How do you grip a surface that is oily in some places and charged right next door? That is the problem posed by this mostly helical site on a bacterial DUF2470 domain-containing protein. Valine, leucine and methionine lie among glutamates, histidines and arginines, so a binder has to cover nonpolar side chains while leaving the polar ones a partner or a route to water.

The target sequence is: MKIISSKTSERVCKHMNKDHIESVHKYLRHYGKISKFKEAYLEEISSQFMRIKYDGKYKIINFKNEISEEEIHETLVSMIREIE

The starting binder is a nanobody: QVQLVESGGGLVQPGGSLRLSCAASGSTSRNKIEGWYRQAPGKQRELVAHILSSGTTYYADSVKGRFTISRDNAKNTVYLQMNSLKPEDTAVYYCNEESFPDASDYGPIFDFKTSWGQGTQVTVSS

Residues are numbered sequentially along each chain, not by an antibody scheme. Every structure and outcome here is a computed prediction, and none has been tested by experiment.

At the start, the nanobody's three binding loops, CDR1, CDR2 and CDR3, all meet the target's helical stretch from Glu70 to Glu82, and CDR3 also reaches the target's His15, Met16 and His20. Each mutant is made from the best design so far and compared with it.

## Leu52 and Phe110

Swapping the binder's leucine 52 to asparagine and phenylalanine 110 to histidine makes predicted binding far weaker. Leu52 in CDR2 rests against target Glu74 and Ser78, while Phe110 in CDR3 nestles among target Met16, His20, Leu76 and Val77. The mutant cannot be placed reliably on the target. Losing nonpolar contact is a plausible cause, but the blame cannot be pinned on either swap.

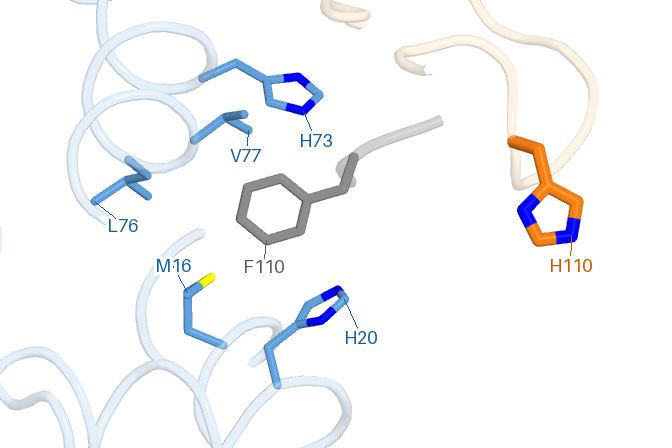
Phenylalanine 110 to histidine, overlaid on the earlier pose, with the old side chain gray, the new one orange and target Met16, His20, His73, Leu76 and Val77 blue. Only one of the repeated predictions is pictured each time, with dashes for its possible hydrogen bonds; the text counts only contacts that most of the models share.

## Arginine at 58

With tyrosine 58 to arginine, the binder scores far below the starting design. This CDR2 tyrosine lies against target Glu82 and hydrogen bonds to its backbone. Arginine might seem a natural partner for a glutamate, yet no trustworthy binding arrangement emerges, suggesting that opposite charge cannot stand in for the ring.

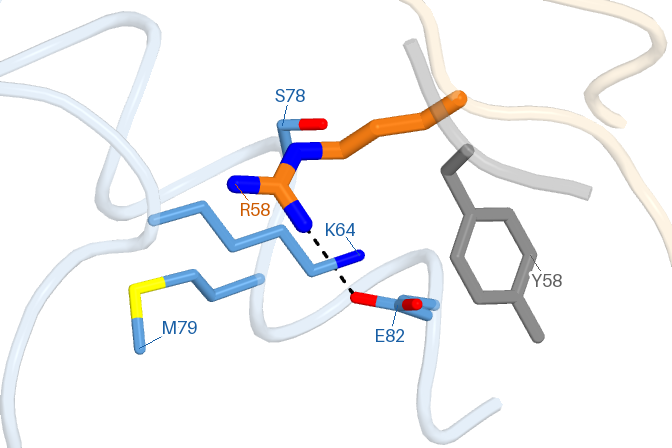
Tyrosine 58 to arginine, with target Lys64, Ser78, Met79 and Glu82.

## Tyrosine at 53

Changing serine 53 to tyrosine leaves the nanobody far less likely to bind, by the model. Ser53 in CDR2 hydrogen bonds to target Glu74 through both its backbone and its side chain. The mutant's position on the target is uncertain, perhaps because a large ring has no room where the loop comes so close.

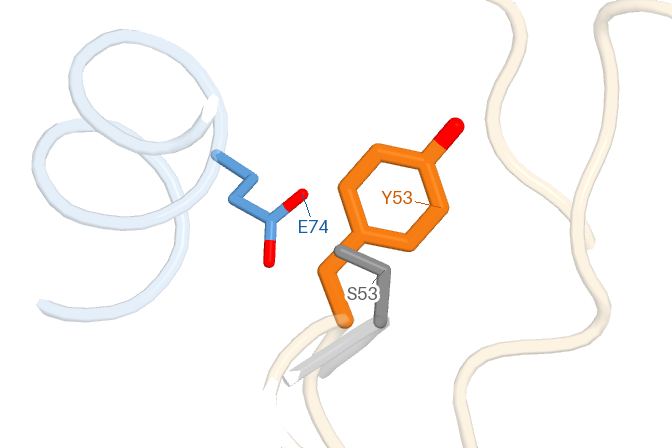
Serine 53 to tyrosine, overlaid on the earlier pose beside target Glu74.

## Glycine at 53

The binder swap serine 53 to glycine leaves predicted binding about the same. Glycine keeps the backbone hydrogen bond to target Glu74 and binder Ser54 adds its own, while CDR3 loses backbone bonds to target His20 and His73. Small size seems to matter more here than the hydroxyl. Serine stays.

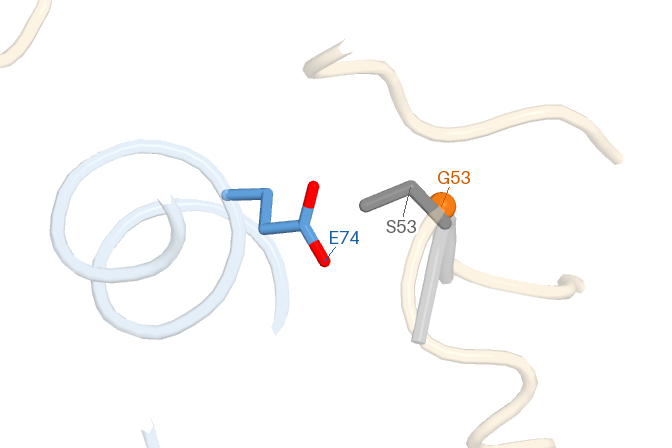
Serine 53 to glycine, beside target Glu74.

## Arginine at 31

Swapping asparagine 31 to arginine in the binder's CDR1 is predicted to stabilize the complex. Asparagine only grazes target Glu70 and Glu74, whereas arginine hydrogen bonds to target His73 and the backbone of Glu70. A long, positive side chain probably suits this acidic stretch.

Other contacts shift too. Binder Ser54 and Asp105 gain backbone hydrogen bonds to target Glu74 and Arg11 respectively, while binder Ser53, Ile109 and Phe110 give up some hydrogen bonding. Arg31 is carried forward.

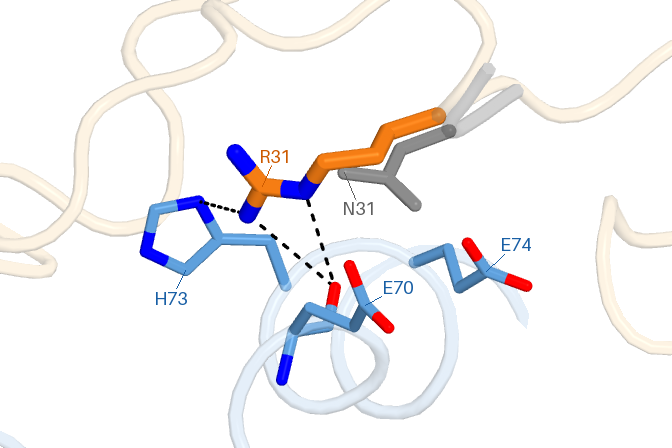
Asparagine 31 to arginine, with target Glu70, His73 and Glu74.

## Thr56 and Phe100

A mutant combining threonine 56 to glutamine with phenylalanine 100 to isoleucine scores above the best design so far. In CDR2, Gln56 does what threonine does, touching target Lys64 and hydrogen bonding to Asn65. In CDR3, Ile100 keeps the ring's contacts with target His73 and Glu74 but no longer reaches Val77.

Nearby, binder Phe110 picks up target Ile80 and binder Gly107 makes a backbone bond to target His15, although binder Arg31 loses its bond to target His73. CDR3 may be settling more comfortably, but neither swap can be credited alone. Both are kept.

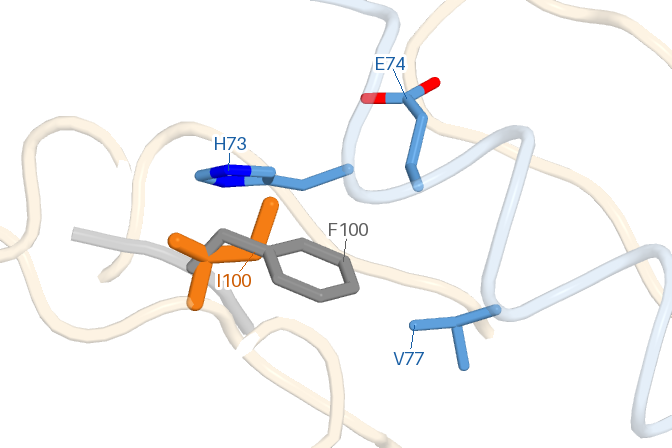
Phenylalanine 100 to isoleucine, with target His73, Glu74 and Val77.

## Arginine at 33

Predicted binding is far weaker after the binder swap isoleucine 33 to arginine. Ile33 in CDR1 sits against target Glu74, Val77 and Ser78. Arginine abandons those contacts and lies against target Arg81, and binder Leu47 loses touch with target Glu82. Lost packing and repulsion between positive charges probably both contribute.

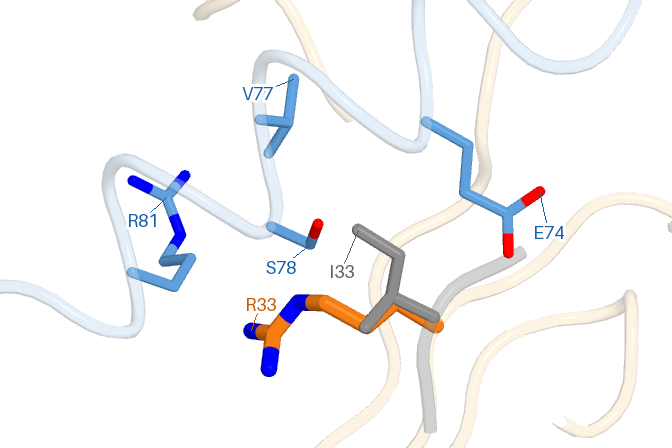
Isoleucine 33 to arginine, with target Glu74, Val77, Ser78 and Arg81.

## Valine at 112

By the model, phenylalanine 112 to valine makes the nanobody more likely to bind. This CDR3 ring leans on target Val77, while valine only brushes Val77 and Arg81, so the local contacts do not explain the gain. The benefit may be indirect: binder Arg31 forms a salt bridge with target Glu70 and binder Phe110 gains contact with target Leu76, though binder Gly107 loses its bond to target His15. Val112 joins the best design so far.

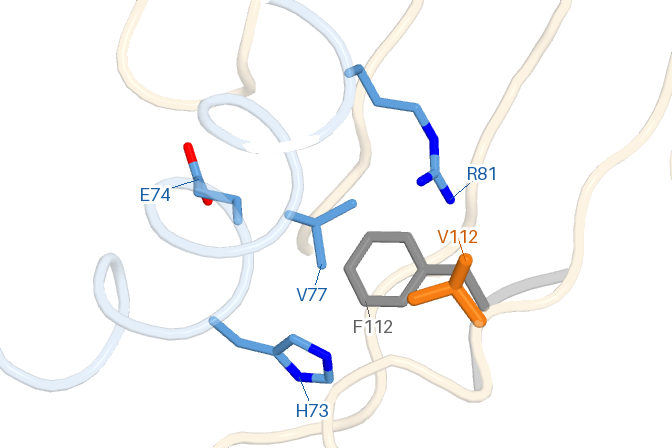
Phenylalanine 112 to valine, with target His73, Glu74, Val77 and Arg81.

## Arginine at 106

The mutant with tyrosine 106 to arginine scores about level with the best design so far. By now this CDR3 tyrosine rests on target Arg11. Its replacement finds no lasting partner, and binder Arg30 loses a salt bridge to target Glu70, apparently at little cost. The swap is not kept.

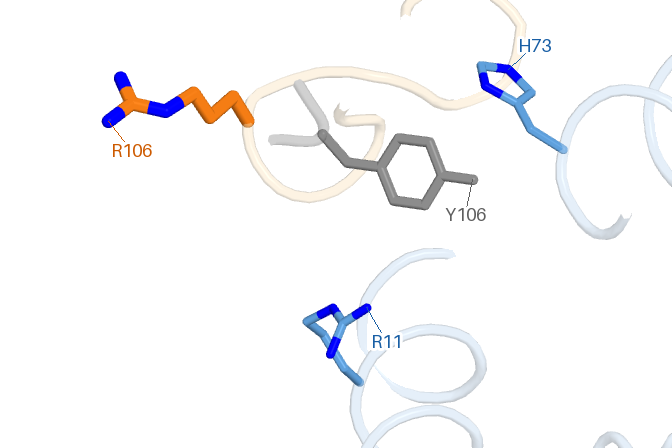
Tyrosine 106 to arginine, with target Arg11 and His73.

## Methionine at 106

Changing the binder's tyrosine 106 to methionine has little effect on predicted binding. Contact moves from target Arg11 to target His73, which may amount to an even trade for this flexible, nonpolar side chain. Tyrosine remains.

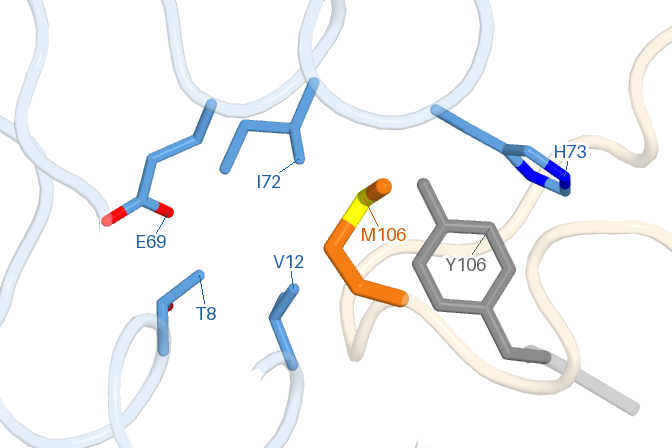
Tyrosine 106 to methionine, with the old binder overlaid on the new pose near target Thr8, Val12, Glu69, Ile72 and His73.

## Alanine at 108

Proline 108 to alanine, in CDR3, is predicted to leave the complex about as stable as before. Proline skims target His15 and His20, and alanine skims only His15. A backbone hydrogen bond to that histidine passes from binder Ile109 to binder Gly107, and binder Tyr106 gains contact with target Val12 and Ile72. The loop seems able to do without proline's rigidity, but the swap is not carried forward.

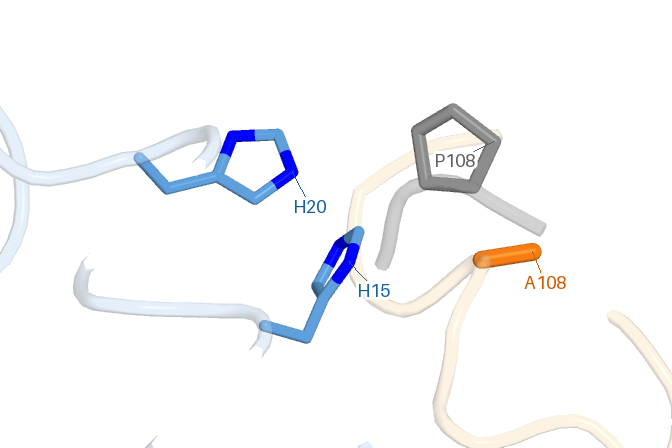
Proline 108 to alanine, with target His15 and His20.

## Ile33 and Ile100

Together, the binder swaps isoleucine 33 to arginine and isoleucine 100 to methionine are predicted to destabilize the complex. Met100 preserves the contacts with target His73 and Glu74. Arg33 still touches target Ser78, but loses Glu74 and Val77 and again approaches the positive Arg81. Given its earlier result alone, arginine is the likelier culprit. The drop is smaller this time, but the parent design has also changed, so methionine cannot be credited.

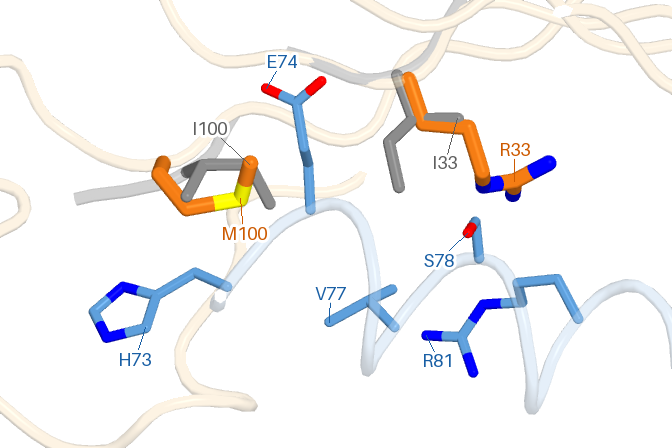
Isoleucine 33 to arginine and isoleucine 100 to methionine, with target His73, Glu74, Val77, Ser78 and Arg81.

## Isoleucine at 52

With leucine 52 to isoleucine, the binder scores far below the best design so far. Leucine meets target Glu74 and Ser78, while isoleucine meets only Glu74. Binder Arg31 also loses its salt bridges to target Glu70 and Glu74. Isoleucine has the same atoms as leucine but branches closer to the backbone, and that change of shape may disturb how the neighboring loop sits.

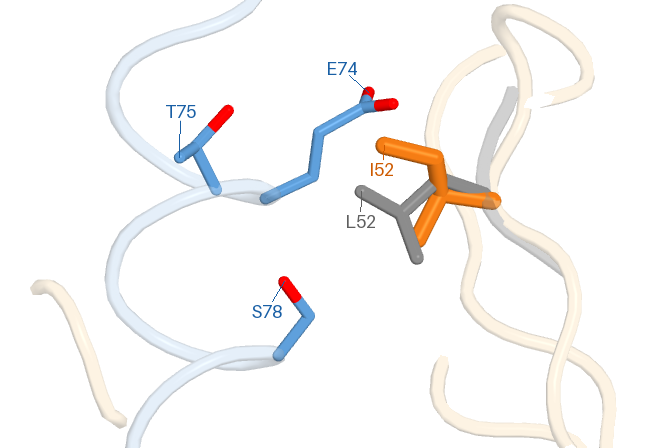
Leucine 52 to isoleucine, with target Glu74, Thr75 and Ser78.

## Ser54 and Gly107

Pairing serine 54 to aspartate with glycine 107 to glutamine makes the nanobody far less likely to bind, by the model. Ser54 in CDR2 touches target Glu71 and bonds through its backbone to Glu74, while Gly107 in CDR3 hardly meets target His15. No dependable structure of the complex emerges. Aspartate could repel the glutamates, or CDR3 could need glycine's flexibility, and this mutant cannot separate the two.

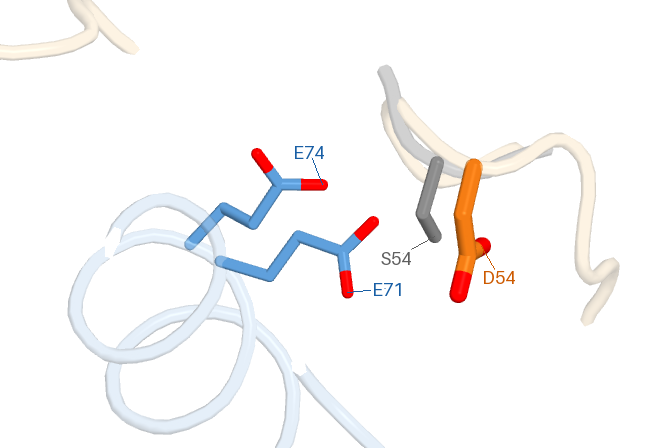
Serine 54 to aspartate, overlaid on the earlier pose beside target Glu71 and Glu74.

## Glutamate at 58

The binder swap tyrosine 58 to glutamate is predicted to destabilize the complex severely. Glutamate gains a salt bridge to target Lys64, but it inherits tyrosine's place against target Glu82, bringing negative charges together. Binder His50 also stops packing against that target glutamate. Repulsion may contribute, but since arginine fares badly here too, losing the aromatic ring is the likely common cause.

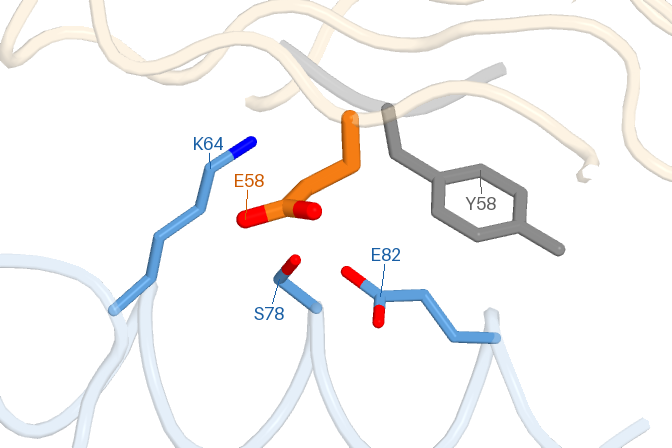
Tyrosine 58 to glutamate, with target Lys64, Ser78 and Glu82.

## Proline at 106

Predicted binding is essentially unchanged by the binder swap tyrosine 106 to proline. The contact with target Arg11 disappears and proline makes no consistent replacement, further evidence that this side chain contributes little. The swap is not kept.

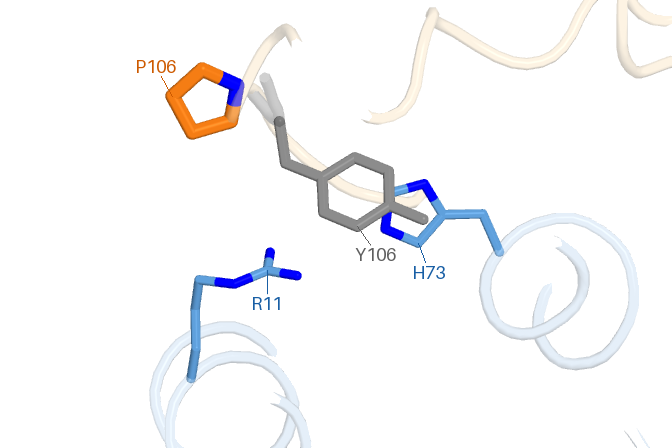
Tyrosine 106 to proline, with target Arg11 and His73.

## The final design

The best design overall is the mutant that introduces Val112. It carries asparagine 31 to arginine, threonine 56 to glutamine, phenylalanine 100 to isoleucine and phenylalanine 112 to valine. It scores far above the start, and its interface is predicted with confidence.

Its sequence is: QVQLVESGGGLVQPGGSLRLSCAASGSTSRRKIEGWYRQAPGKQRELVAHILSSGQTYYADSVKGRFTISRDNAKNTVYLQMNSLKPEDTAVYYCNEESIPDASDYGPIFDVKTSWGQGTQVTVSS

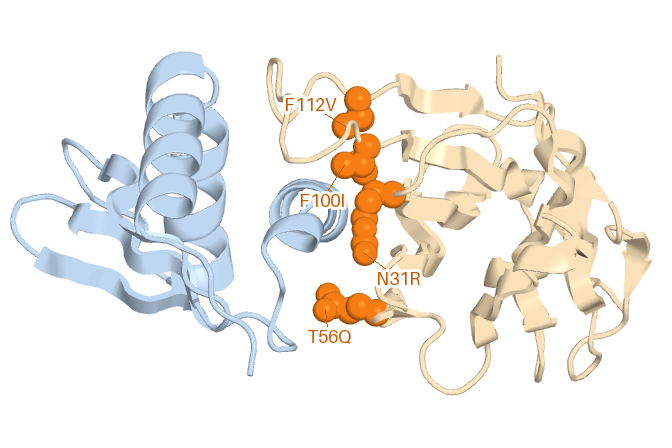
The whole final complex, with the target pale blue, the binder pale orange and the side chains that differ from the start as orange spheres.

## What this target wants

The predictions favor positive charge facing the target's Glu70, Glu71 and Glu74. Binder Arg31 forms salt bridges with this cluster, helped by binder Arg30, while farther along binder Glu98 pairs with target Arg81.

They also favor well-fitted packing along that helix: on the binder, nonpolar isoleucine at 33, leucine specifically at 52 and aromatic tyrosine at 58. A small residue at binder position 53 appears to let the backbone reach target Glu74. Binder Ile109 and Phe110 together cover the patch around target Met16, Leu76 and Val77, though neither is tested alone. Bigger is not always better: the model prefers valine to phenylalanine at binder position 112, and favors Ile100 in combination with Gln56. Binder positions 106 and 108 tolerate every swap tried.

The predictions argue against arginine at binder position 33, either charge at 58, bulk at 53 and even isoleucine at 52. Polar replacements at 52 and 110 and an acid at 54 also look risky, although that evidence comes only from paired swaps. On this target, added charge seems most useful where it reaches an opposite charge without sacrificing existing packing.